Interviewer: The target is a bacterial ABC transporter ATP-binding protein: MEEVAISVAELSKSYDEGSSTLEVLSGIDLDIAQGSTVAIMGSSGSGKSSLLQLLAGLVLPTSGKVMFAGQDLAKMGDSELSMLRNQEVGFVYQFHHLLPEFTAAENVAMPAMIGGTSYKESLLLARTLLGQVDLEARSDHLPSQLSGGERQRVAIARALINSPRCIFADEPTGNLDSKNALIISDLLTAFSEKSGITVVVATHDPVVASQMSFCYEISERRLRLLAK

The starting nanobody, numbered sequentially along its chain, is: QVKLQESGGGLVQPGESLTLSCAVSVRIKRFAQLGWYRQAPGKQREMVASITNVDLTEYLDSVKGRFTVSRDNTKNTVKLQMNSLKPEDTAIYYCNAIERLGGKQYDYWGQGTQVTVSS

Designer: All structures and outcomes here are computed predictions, untested by experiment.

Interviewer: Take nanobody mutations D to T at position 55 and L to D at position 101. D55 salt-bridges target K194, while L101 grazes target E88 and R165. Is this variant an upgrade or a downgrade for binding?

Designer: A large predicted downgrade, with no reliable pose. Losing the salt bridge or putting an acid near target E88 could be responsible.

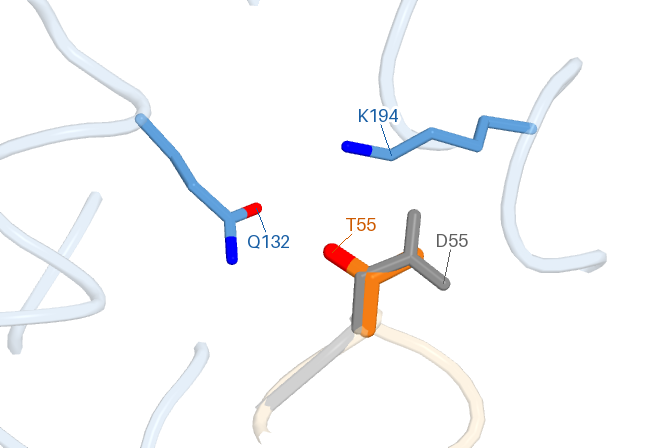
D to T at position 55 is overlaid on the parent pose, old side chain gray, new orange, and target Q132 and K194 blue. The close-ups each come from a single predicted structure, whose polar contacts are dashed; only those that persist from model to model count as bonds in the text.

Interviewer: Next are A to T at position 32, R to Y at 100 and G to Q at 102. R100 hydrogen-bonds to target N162 and R165; the others make only glancing contacts. What happens to the complex's strength?

Designer: It is predicted to weaken sharply. Without a dependable pose, I can't single out a cause.

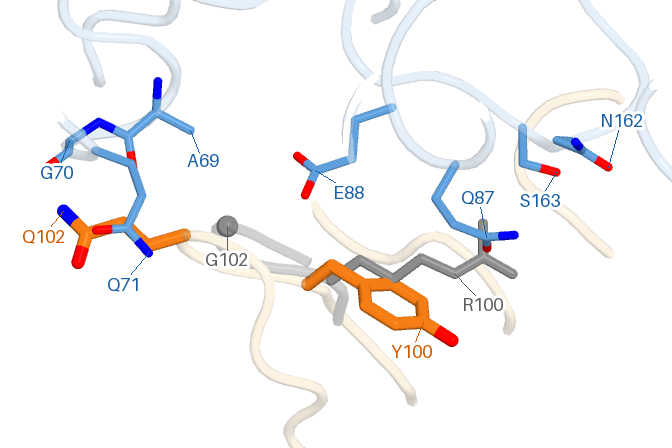
R to Y at 100 and G to Q at 102 are overlaid on the parent pose near target Q71, E88 and N162.

Interviewer: In CDR2, L56 rests against target L125, T128 and L129. Your verdict on L to I at position 56: tighter, looser or the same?

Designer: Looser, by prediction, and the placement is uncertain. Isoleucine branches nearer the backbone, which may fit less well in this sequence.

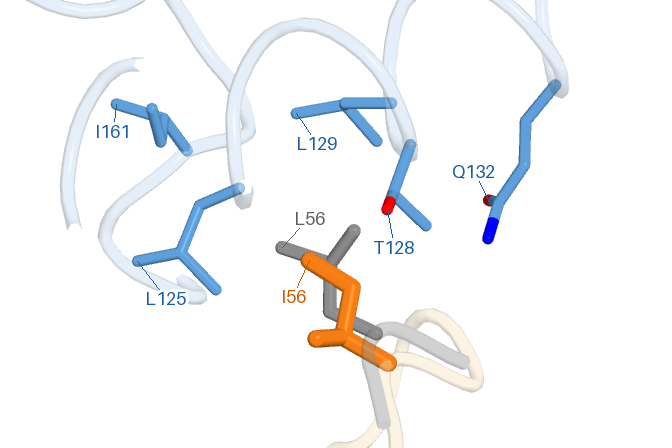
L to I at position 56 appears with target L125, T128 and L129.

Interviewer: In CDR1, K29 hydrogen-bonds to the target's E193 backbone and touches its G196. Is K to E at position 29 a gain, a loss or neutral?

Designer: A large predicted gain, making this the parent sequence. E29 keeps only the G196 contact, and binder D55 loses its salt bridge, so contacts don't explain it. Removing positive charge near target K194 may help.

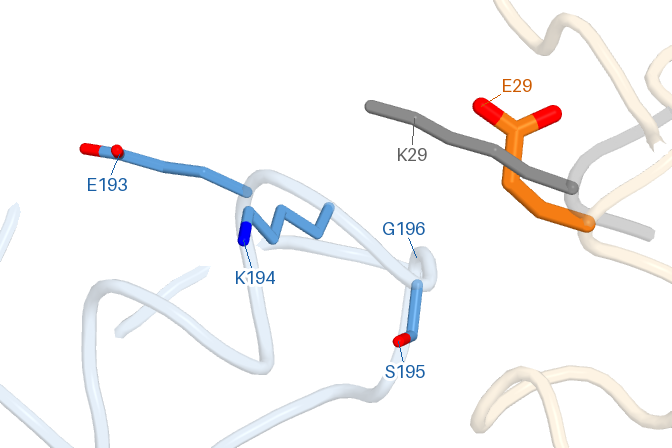
K to E at position 29 appears with target E193, K194 and G196.

Interviewer: Consider V to W at position 54, E to N at 58 and G to K at 103. V54 touches target L160 and bonds to Q132, E58 lies near target E121, and G103's backbone bonds to target E88. A weaker or stronger partner?

Designer: Much weaker, the prediction suggests, with no settled pose. Tryptophan or lysine may be too bulky where a small residue sat.

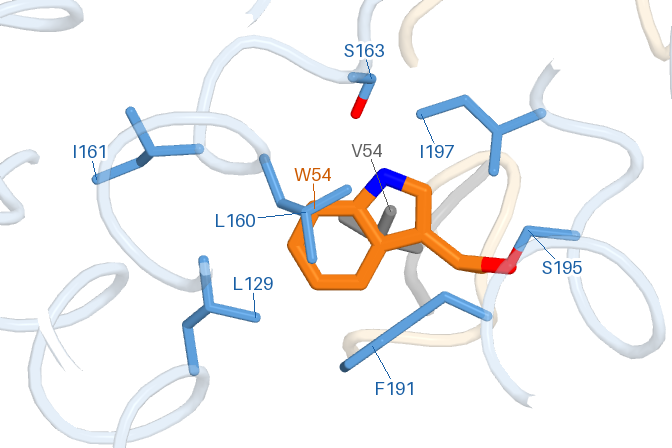
V to W at position 54 is shown among target L129, L160 and F191.

Interviewer: Assume E to K at position 58 and R to K at 100. E58 faces the like-charged target E121; R100 contacts target Q87 and R165. Is binding predicted to drop?

Designer: No, it's predicted to rise, and both mutations join the parent sequence. K58 salt-bridges E121, plausibly turning repulsion into attraction. K100 keeps the backbone bond to R165, hydrogen-bonds to Q87 and touches target E88. Either mutation could account for the improvement.

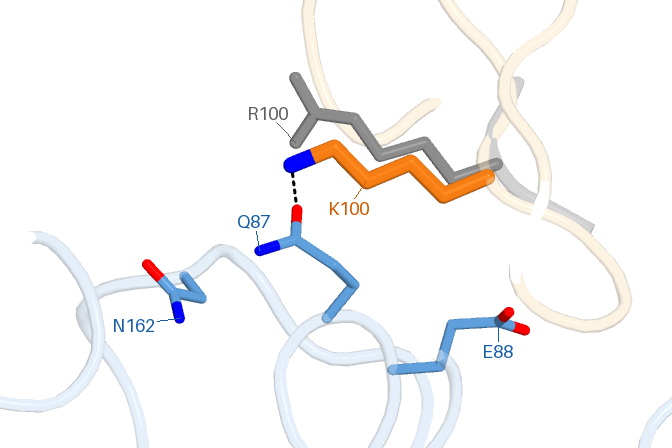
R to K at position 100 appears with target Q87, E88 and N162.

Interviewer: Now T to N at position 52 and L to M at 56. T52 skims target S163, and L56 covers target L125, T128 and L129. Upgrade or downgrade?

Designer: A steep predicted downgrade. N52 hydrogen-bonds to S163 and binder V54 reaches target F191, but M56 loses L125. That hydrophobic contact may matter more than the additions.

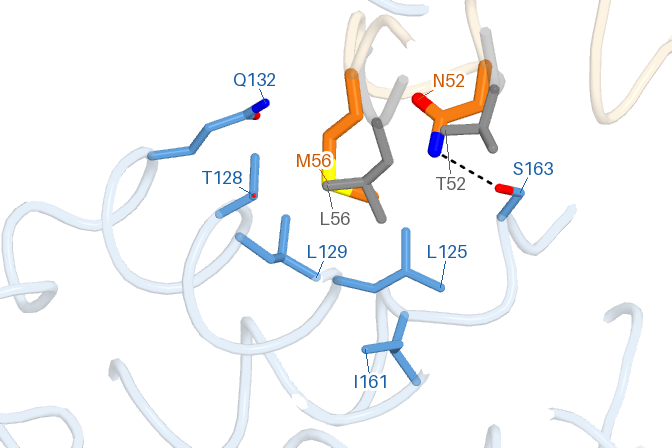
T to N at 52 and L to M at 56 appear with target L125, L129 and S163.

Interviewer: Try E to P at position 29, N to L at 53 and L to I at 56. E29 touches target G196, N53 bonds to target S163, P164 and S195, and L56 covers the L125 patch. What does this do to the complex?

Designer: It strengthens the modelled complex, so all three enter the parent sequence. P29 keeps G196, L53 lies against target S195 and I197, and I56 retains only L125. Binder V54 gains target L129, N73 bonds to the S195 backbone, and E99 salt-bridges target R165. Since isoleucine alone hurts the starting design, the benefit probably comes from the other mutations or the combination.

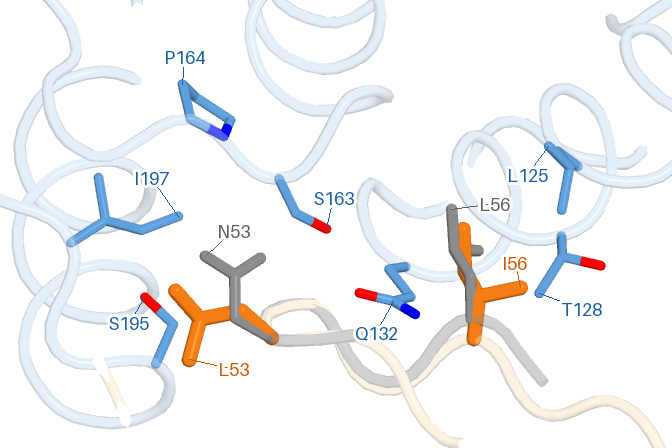
N to L at 53 and L to I at 56 appear with target L125, S195 and I197.

Interviewer: P29 sits against target G196. With P to K at position 29, is binding tighter, looser or the same?

Designer: Much looser, as modelled. K29 regains the bond to target E193, but binder V54 loses target L160, I56 shifts off target L125, and framework R71 loses its bond to target K194. Lysine may pull the interface out of register.

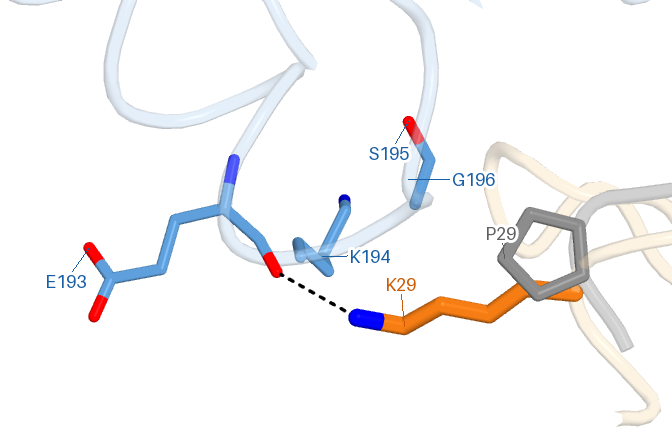
P to K at position 29 is drawn beside target E193, S195 and G196.

Interviewer: Label P to L at position 29, A to S at 32 and L to N at 53. P29 meets target G196, A32 brushes target S163, and L53 meets target S195 and I197. Gain, loss or neutral?

Designer: A heavy predicted loss. L29 and S32 keep similar contacts and N53 recovers its hydrogen bonds, but binder N73 and E99 lose their links to target S195 and R165. Those links may reflect a better overall seating.

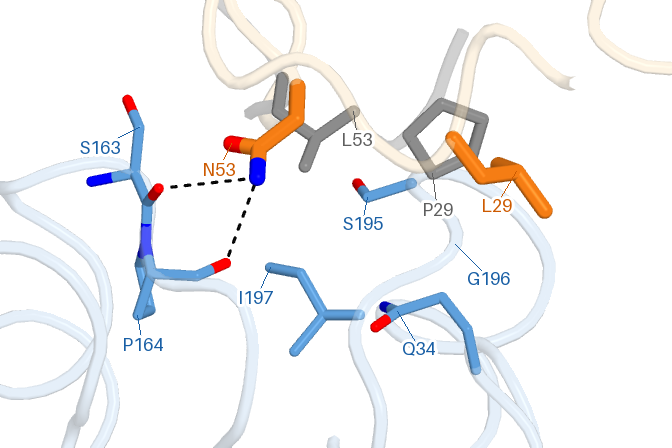
P to L at 29 and L to N at 53 appear with target S163, S195 and G196.

Interviewer: Does P to L at position 29 alone, beside target G196, make a weaker or stronger partner?

Designer: Far weaker, by prediction. L29 still touches G196 and new hydrogen bonds form elsewhere, but binder R71 and N73 release the target backbone, and V54 loses target L129. Proline's rigidity may shape CDR1 in a way that leucine cannot.

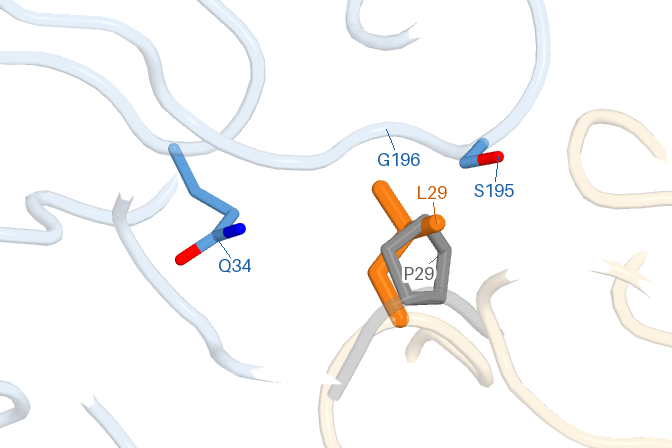
P to L at position 29 appears with target Q34, S195 and G196.

Interviewer: In CDR3, E99 salt-bridges target R165. Given E to L at position 99, is binding predicted to drop?

Designer: Yes, steeply, and no convincing pose emerges. Leucine cannot pair with arginine's charge, which is the likely cost.

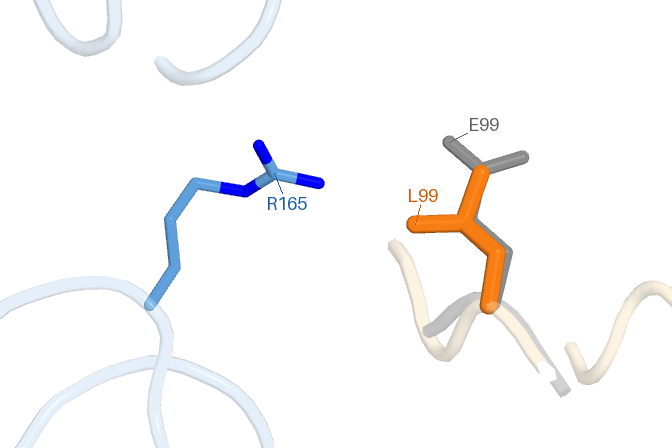
E to L at position 99 is shown beside target R165.

Interviewer: Take T to N at position 52, L to E at 101 and K to M at 104. T52 grazes target S163, L101 leans on target A69 and Q71, and K104 salt-bridges target E80. Upgrade or downgrade?

Designer: A major predicted downgrade, with the pose unresolved. Making CDR3 more negative probably sits badly with target E80 and E88.

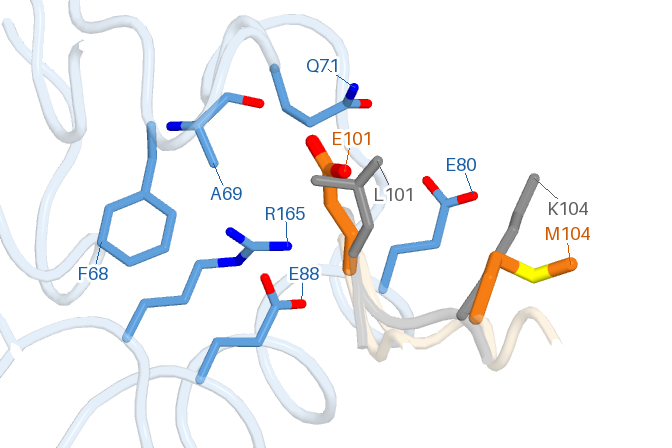
L to E at 101 and K to M at 104 are overlaid on the parent pose near target Q71, E80 and E88.

Interviewer: What do K to W at position 100, L to W at 101 and G to N at 102 do to the complex? K100 engages target Q87, E88 and R165, L101 meets target A69 and Q71, and G102's backbone bonds to E88.

Designer: They greatly weaken predicted binding, leaving no trustworthy pose. Two large rings and a lost glycine may keep the loop from fitting.

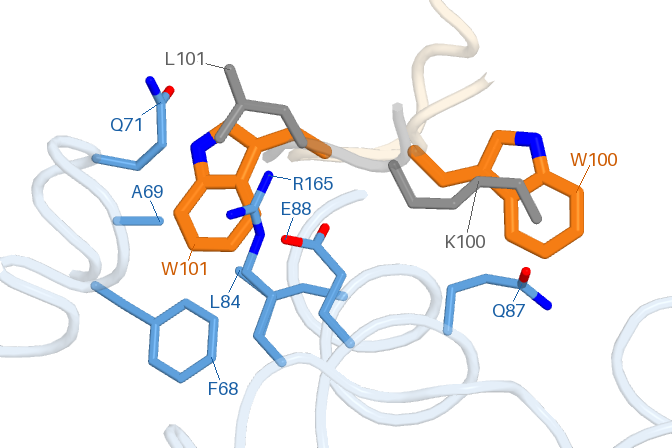
K to W at 100 and L to W at 101 are overlaid on the parent pose near target Q71, Q87 and E88.

Interviewer: In CDR1, R30 only brushes target R165. Is binding tighter, looser or the same with R to Y at position 30?

Designer: Far looser in the prediction, with no clear placement. So faint a contact doesn't explain that.

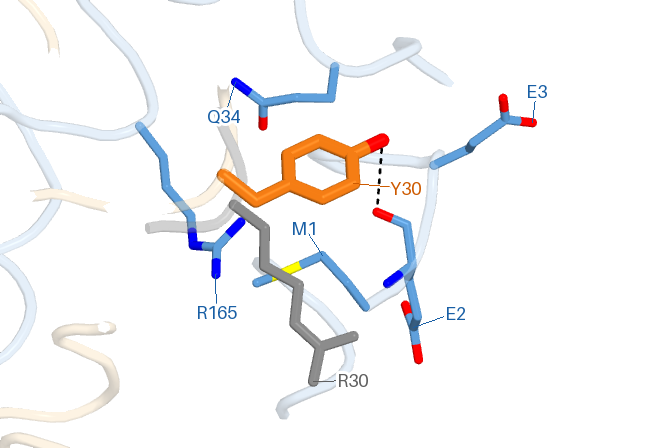
R to Y at position 30 appears with target E2, E3 and R165.

Interviewer: How about R to A at position 27, G to P at 102 and G to N at 103? R27 has no lasting contact, while both glycine backbones bond to target E88. Gain, loss or neutral?

Designer: A large computed loss, without a reliable pose. Proline restricts the backbone and lacks an amide hydrogen, so it may disrupt the grip on E88, though its effect isn't isolated.

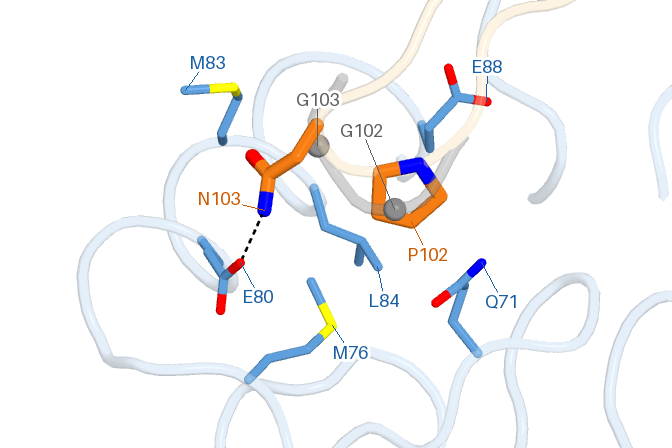
G to P at 102 and G to N at 103 appear with target Q71, M83 and E88.

Interviewer: Consider K to Y at position 58, G to H at 102 and G to A at 103. K58 pairs with target E121, and the glycines bond to target E88. A weaker or stronger partner?

Designer: Much weaker, as modelled. Both E88 bonds survive, H102 bonds to the target backbone at F68, A69 and Q71, and A103 touches target E80 and M83. But Y58 has no stable partner, and binder K100 loses its E88 contact. The missing salt bridge may outweigh the additions.

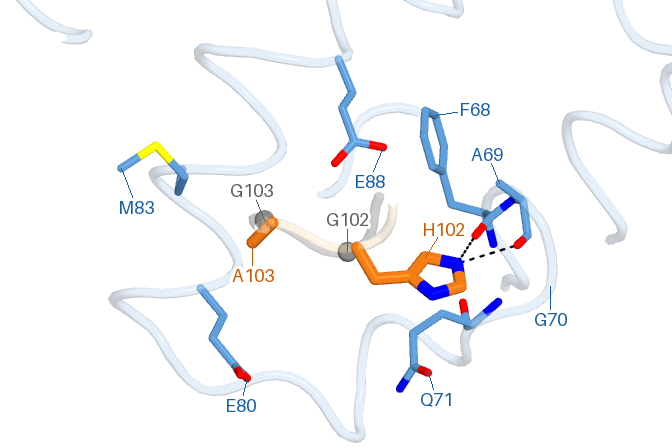
G to H at 102 and G to A at 103 appear with target A69, Q71, M83 and E88.

Interviewer: Which design comes out best overall?

Designer: The one carrying P29, L53, I56, K58 and K100, which has a confident pose and is predicted to bind far better than the start: QVKLQESGGGLVQPGESLTLSCAVSVRIPRFAQLGWYRQAPGKQREMVASITLVDITKYLDSVKGRFTVSRDNTKNTVKLQMNSLKPEDTAIYYCNAIEKLGGKQYDYWGQGTQVTVSS

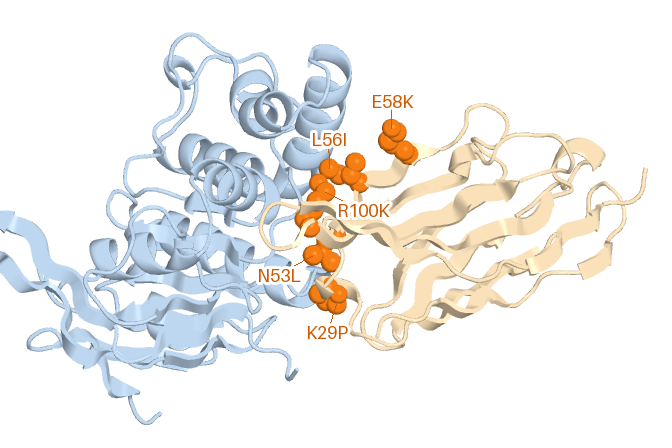
The final complex shows the target pale blue and the binder pale orange, with side chains changed from the start as orange spheres.

Interviewer: What does this target want from a binder?

Designer: The predictions favor a hydrophobic CDR2 patch, with L53 against target I197, V54 against target L129 and L160, and I56 against target L125. They also favor matched charges: binder D55, K58, E99 and K104 opposite target K194, E121, R165 and E80, respectively.

In CDR3, they favor K100 beside target Q87, L101 against target A69 and Q71, and glycines at 102 and 103 offering their backbones to target E88. Proline suits position 29, while framework R71 and N73 hold the target backbone at K194 and S195.

They argue against lysine or leucine at 29, tyrosine at 30, leucine at 99 and, on the evidence of combined mutations, bulky replacements in CDR3. Above all, they discourage trading salt bridges or hydrophobic packing for extra hydrogen bonds.